# Editing a minibinder against a DUF2267 domain-containing protein

The target was a DUF2267 domain-containing protein from Phyllobacteriaceae.

Target sequence: MGHISHTSFADFTHAGQQAQQWVKELAKDLCWSEPSACRLLRSVLHTVRDWLSQAEMADLSAQLPVLIRGMYFEGWTPSEPAHERTKRDFVISVRNSFGYDEEIDFDVAINAVFKLLERHISHGEIVQLRNSMKKSLRKLWPVD

Starting binder sequence: GKKYKYRSTIIFENEDFTLEFEMRVISEEGDLKKILENLLSFFGLEELLDNNERIQGENKISAEFYDDETGSTFRIRVELIEELN

All structures and binding changes described here were predicted by computation, not observed in an experiment.

## Round 1: F12L/F17N/M23L/F74L

Placed in the starting binder, F12L/F17N/M23L/F74L seemed inconsequential for predicted binding. Binder Phe12, on the first strand, had rested against target Phe12, Thr13, Gly16 and Leu67, whereas the smaller leucine reached only target Phe12. On the second strand, binder Asn17 traded the ring's contacts with target Ala19, Gln20 and Val23 for a hydrogen bond to Gln20.

The binder shifted, and its Asn14 and Asp16 lost their hydrogen bonds to target Gln20. New packing may have compensated: binder Leu23 met target Gly70 and Met71, and binder Leu74 added target Phe9. The starting binder remained the working design.

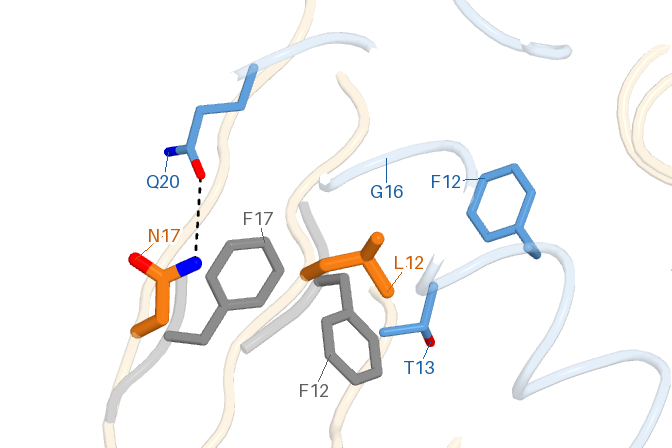
F12L and F17N near target Phe12, Thr13, Gly16 and Gln20, with the old binder laid onto the new pose, old side chains in gray, new ones in orange and target residues in blue. The close-ups each come from a single predicted structure, whose polar contacts are dashed; the text follows the consensus of the predictions, so the two can differ.

## Round 2: F17L/E20K/F43E/F65S

Our model estimated that F17L/E20K/F43E/F65S greatly diminished binding relative to the working design. The variant could not be placed reliably, so only the old contacts offered clues. Binder Phe43, on the first helix, had covered target Val66, Leu67 and Gly70, a nonpolar patch where burying glutamate would probably be costly. The binder also gave up the rings of Phe17 and Phe65, the latter a partner of target Phe12. The edits were dropped.

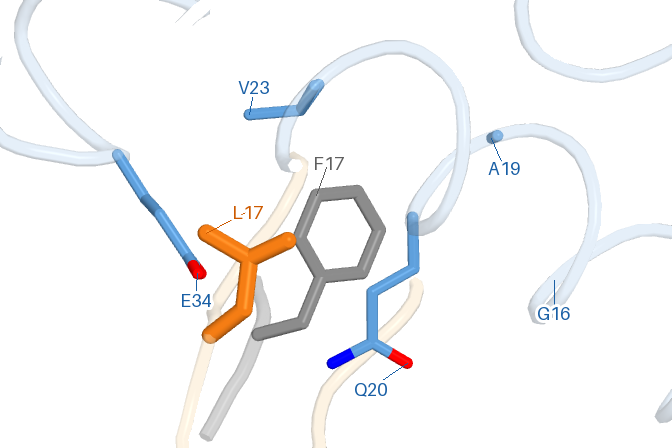
F17L beside target Gly16, Ala19, Gln20, Val23 and Glu34.

## Round 3: F21I/F43L/E47P

Against the target, the F21I/F43L/E47P form was predicted to perform worse than the working design. On the second strand, binder Ile21 preserved the contacts with target Leu67, Gly70, Met71 and Glu74. Binder Leu43, however, only grazed the surface around target Val66, suggesting that this site needed reach as well as hydrophobicity. In the second helix, binder Pro47 lost the glutamate's contact with target Thr7. Nothing was carried forward.

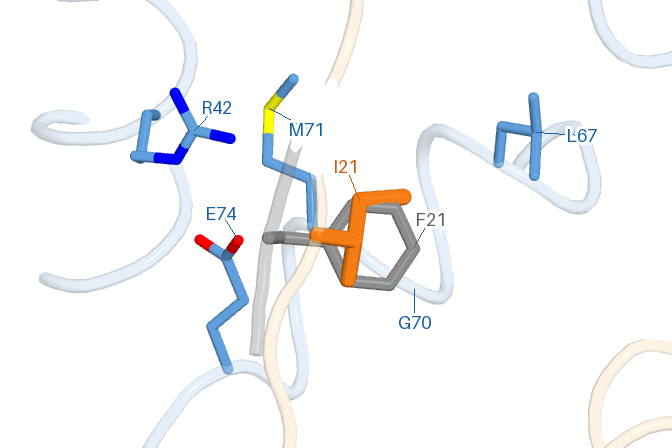
F21I among target Arg42, Leu67, Gly70, Met71 and Glu74.

## Round 4: F17N/E20D/E22K/L45I

The F17N/E20D/E22K/L45I variant was expected to associate far less readily than the working design, and no dependable complex emerged. Binder Glu20 and Glu22 had hydrogen-bonded to target Arg42 and Glu74 through their backbones, which other side chains could in principle preserve. Binder Leu45 had sat against target Asp11 and Phe12. Since F17N had been tolerated in round 1, these contacts revealed no clear cause. The set was discarded.

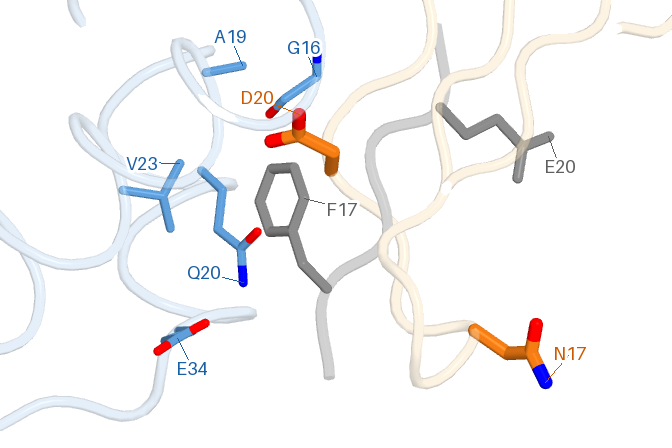
F17N and E20D, laid onto the earlier design's pose, with target Gly16, Ala19, Gln20, Val23 and Glu34.

## Round 5: F17E/E47R/D67N

Introduced into the binder, F17E/E47R/D67N severely compromised predicted affinity, and the working design stood. The variant's placement was uncertain. A charge at binder position 17 may have suited target Ala19 and Val23 poorly, but binder Glu47 and Asp67, the latter hydrogen-bonded to target Thr13, changed at the same time.

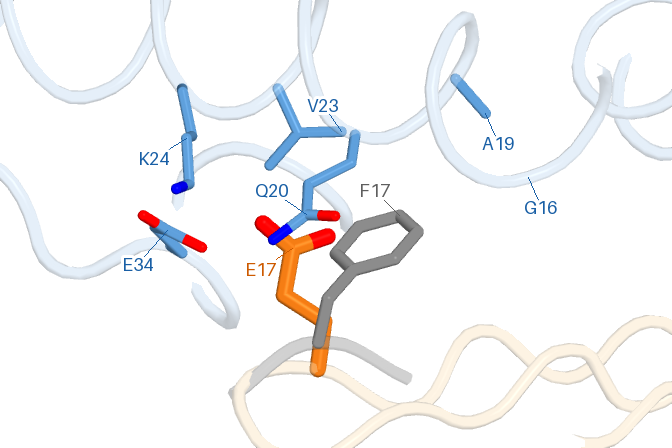
F17E, laid onto the earlier design's pose, near target Ala19, Gln20, Val23 and Lys24.

## Round 6: F12Y/L45M/Y66V

F12Y/L45M/Y66V, applied to the working design, yielded a tighter predicted binder. Binder Tyr12 kept an aromatic ring against target Phe12, Gly16 and Leu67, though it left Thr13. In the loop between the binder's helices, the flexible Met45 retained target Phe12 but not Asp11. Binder Val66, on the third strand, only brushed the target, as tyrosine had.

Valine's preference for strands may have helped, but the contacts did not explain the gain. This variant became the working design.

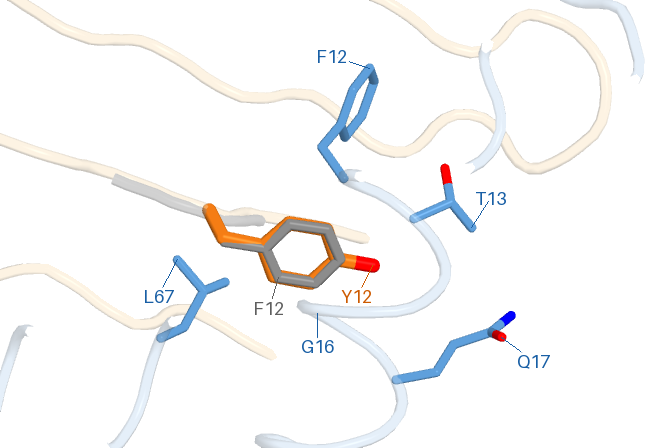
F12Y beside target Phe12, Thr13, Gly16, Gln17 and Leu67.

## Round 7: G44Y/E53Y/F65Y/D68N

In the working design, G44Y/E53Y/F65Y/D68N appeared strongly unfavorable to modelled binding. Binder Tyr44 reached target Val66, while binder Tyr65 moved from target Phe12 to Phe9. Binder loop positions 53 and 68 had no persistent contact before or after. Elsewhere, binder Asp16 lost its hydrogen bond to target Gln20, and binder Phe21 left target Leu67. Such losses perhaps outweighed the added packing, and the edits were set aside.

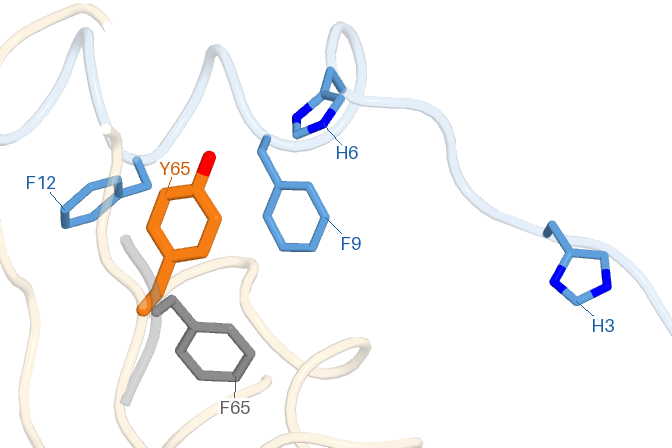
F65Y with target His3, His6, Phe9 and Phe12.

## Round 8: M23L/M45R/E47V/L48V

Our model estimated that M23L/M45R/E47V/L48V diminished binding, so the working design was retained. Binder Met45 and Leu48 had both leaned on target Phe12. Arg45 instead made a backbone hydrogen bond to target Asp11, and the shorter Val48 made no lasting contact.

The binder shifted, and its Tyr12 and Asp67 also left target Phe12. Although binder Leu40 moved onto that ring and binder Leu23 met target Phe73, a thinner nonpolar enclosure around target Phe12 was a plausible cause.

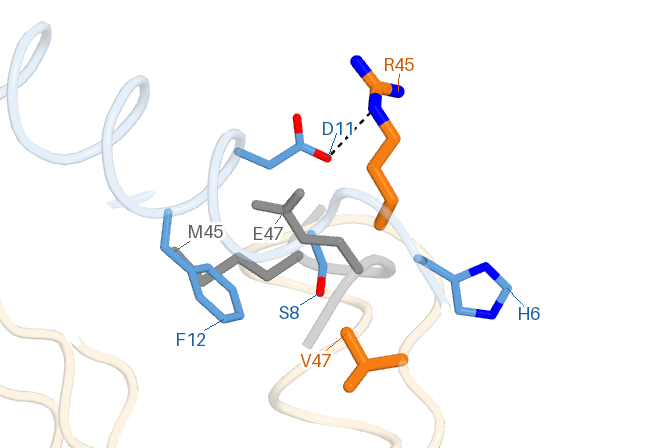
E47V and M45R near target His6, Ser8, Asp11 and Phe12, with the old binder laid onto the new pose.

## Round 9: Y12H/G44N/E47N/T73W

The Y12H/G44N/E47N/T73W form was computed to perform far worse against the target than the working design. Binder His12, smaller and more polar than tyrosine, kept target Gly16 and Leu67 but lost target Phe12, which binder Trp73 merely skimmed. Binder Asn44 touched target Val66, and binder Asn47 hydrogen-bonded to the backbone of target Ser8 while removing a negative charge near target Asp11. These apparently useful changes may have mattered less than covering target Phe12. None was kept.

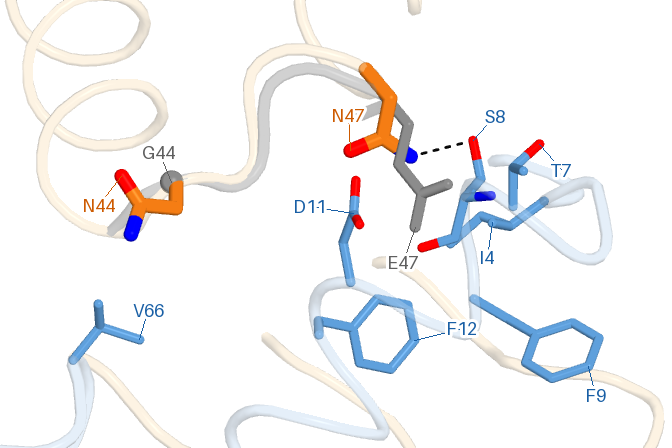
E47N and G44N with target Thr7, Ser8, Asp11, Phe12 and Val66.

## Round 10: R24D/E53R/D68Y

The R24D/E53R/D68Y variant was predicted to associate about as readily as the working design. Binder Arg24 had only glancing contact with target Trp76 and Thr77, and none of the new residues engaged the target consistently. That probably explained why even charge reversals made little difference. The working design stayed unchanged.

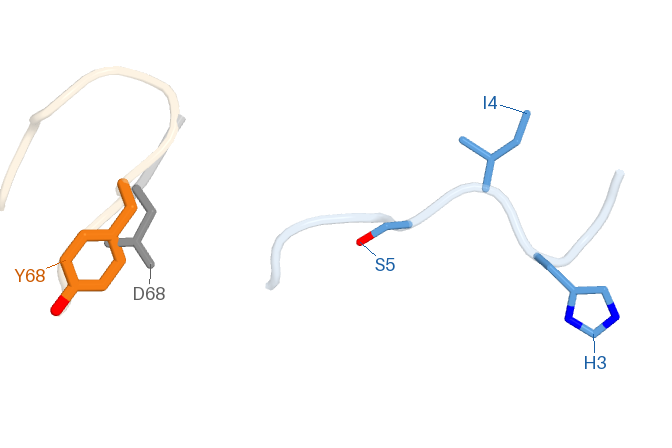
D68Y with target His3, Ile4 and Ser5.

## Round 11: F42W/G44E/D50E/D67N

Introduced into the binder, F42W/G44E/D50E/D67N improved computed affinity over the working design. On the first helix, the broader ring of binder Trp42 kept target Arg69 and Phe73 and added Gly70. Binder Glu44 lay against target Val66, as tyrosine and asparagine had, but also formed a salt bridge with target Arg69. Binder Asn67 kept the hydrogen bond to target Thr13 while leaving target Phe12, and binder Glu50 had no stable contact.

Nearby, binder Met45 gained target Leu67, and the backbones of binder Glu46 and Glu47 hydrogen-bonded to target Asp11. The larger ring and charge pairing were likely contributors, though neither was tested alone. All four edits entered the working design.

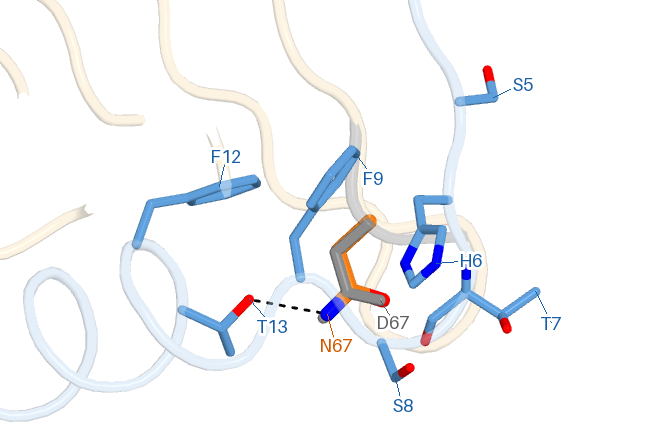
D67N near target His6, Thr7, Phe9, Phe12 and Thr13.

## Round 12: E69L/S72I/F74M

Placed in the new working design, E69L/S72I/F74M seemed highly unfavorable to predicted binding, and no trustworthy arrangement was found. Binder Glu69 and Ser72 had been marginal contacts, while Phe74, on the fourth strand, had pressed against target Phe12. Leucine had been tolerated at binder position 74 in round 1, so ring loss alone was an incomplete explanation. Crowding by binder Ile72 was another possibility. The edits were abandoned.

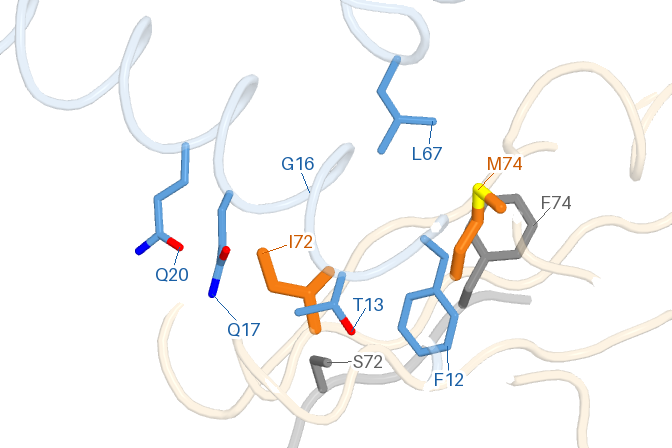
F74M and S72I, laid onto the earlier design's pose, near target Phe12, Thr13, Gly16 and Leu67.

## Round 13: E22T/E46M/E64Y/S72P

Our model estimated that E22T/E46M/E64Y/S72P sharply diminished binding. In the working design, binder Glu64 paired backbone to backbone with target Gly2 and Ile4, joining the third strand to the target's N-terminal segment. Tyr64 lost that pairing, and binder Met46 and Glu47 lost backbone bonds to target Asp11. Binder Thr22 preserved its bond to target Glu74.

Binder Pro72 gained contact with target Phe12 and Thr13, but proline lacks an amide hydrogen and may have distorted the sheet. The set was not adopted.

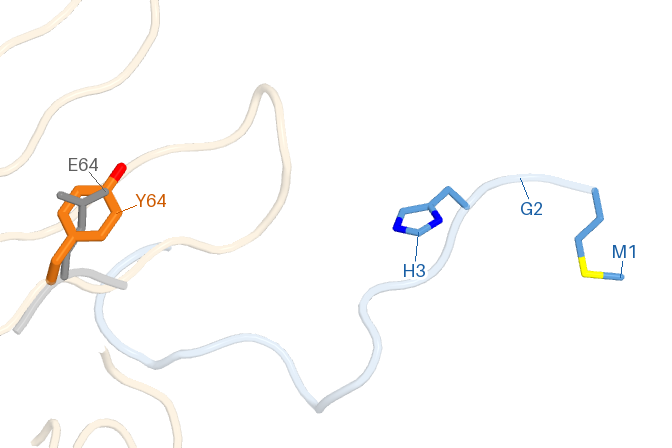
E64Y with target Met1, Gly2 and His3.

## Round 14: F17L/I55D/N67R

Against the target, the F17L/I55D/N67R form was predicted to fare far worse than the working design, with no reliable placement. Binder Ile55 had nestled against target Met1 and Gly2, a role poorly suited to aspartate. Arginine might not have fitted where binder Asn67 bonded to target Thr13, and binder position 17 again lost its ring. These effects could not be separated, and all three edits were dropped.

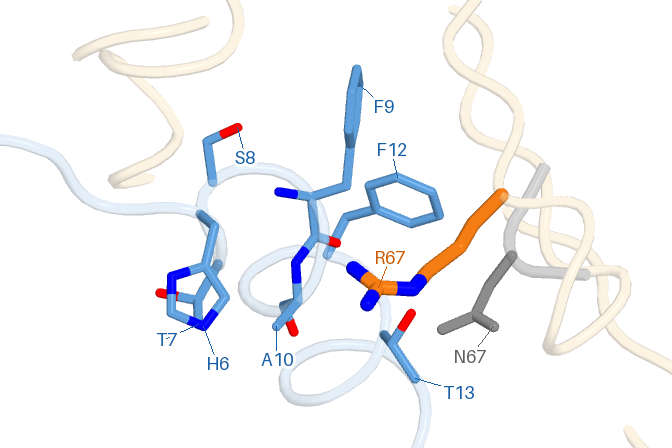
N67R near target His6, Thr7, Phe9, Phe12 and Thr13.

## Round 15: L19M/F43H/R75K

The L19M/F43H/R75K variant was expected to associate much less readily than the working design. Binder Met19 extended beyond target Leu67 to Ala19, Ile68 and Met71. However, the more polar binder His43 lost close contact with target Val66 and Leu67, and its neighbors Trp42 and Met45 also lost contacts. Binder Lys75 no longer reached target Met1. Loosening around the first helix probably outweighed the new packing, and the working design stood.

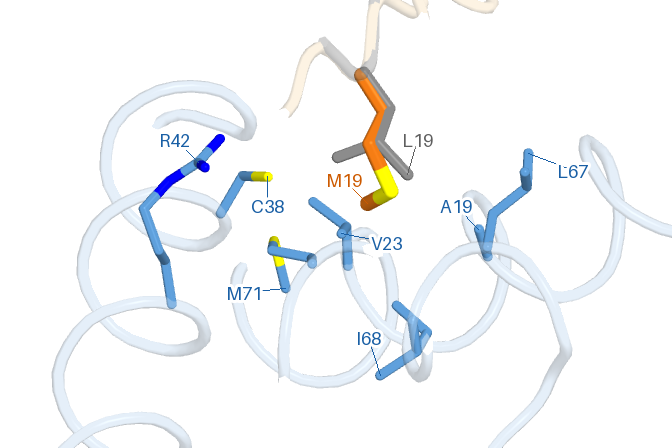
L19M among target Ala19, Val23, Leu67, Ile68 and Met71.

## Round 16: F43L/E47P/E64K/S72A

F43L/E47P/E64K/S72A, applied to the working design, yielded a looser predicted binder. Binder Leu43 again made only faint contact. Binder Pro47 lost the hydrogen bonds to target Ala10 and Asp11, consistent with proline's inability to donate one, and binder Lys64 lost the pairing with target Gly2 and Ile4. Binder Ala72 remained peripheral. Any of the losses could have contributed, and the edits were not kept.

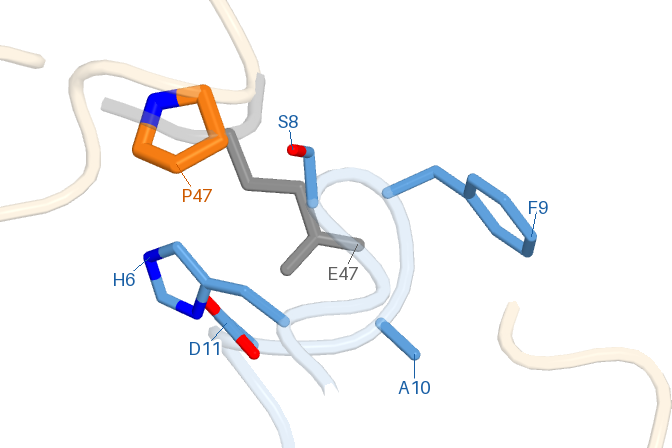
E47P beside target His6, Ser8, Phe9, Ala10 and Asp11.

## The final design: F12Y/F42W/G44E/L45M/D50E/Y66V/D67N

The best design combined rounds 6 and 11. It was predicted to bind better than the starting binder, with a confidently modelled interface.

Final binder sequence: GKKYKYRSTIIYENEDFTLEFEMRVISEEGDLKKILENLLSWFEMEELLENNERIQGENKISAEFVNDETGSTFRIRVELIEELN

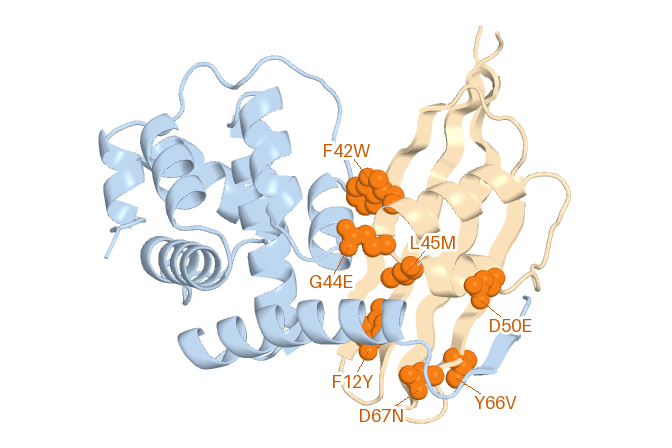
The whole final complex, with the target in pale blue, the binder in pale orange and side chains that differ from the start as orange spheres.

## What this target wants from a binder

The predictions favored large nonpolar side chains around target Phe12, supplied by binder Tyr12, Met45, Leu48, Phe65 and Phe74. Along the target surface from Val66 to Phe73, they favored aromatic rings at binder positions 21, 42 and 43, with binder Glu44 opposite target Arg69. Binder Phe17 covered target Ala19 and Val23, and its replacement was tolerated only once, in a shifted complex.

Polar contacts framed this packing. Binder Asn14 and Asp16 bonded to target Gln20, and the compact binder Asn67 to target Thr13. Backbone bonds came from binder positions 20, 22, 46 and 47, while 64, 66 and 68 paired with the target's N-terminal strand, so these sites probably call for residues that preserve local geometry.

The predictions argued against replacing binder Phe43, since every set with leucine, histidine or glutamate there fared worse. They also disfavored sets that stripped packing from target Phe12, broke the strand pairing at binder position 64, or put proline at binder position 47 or 72. Because edits always came in groups, each of these preferences remains an inference.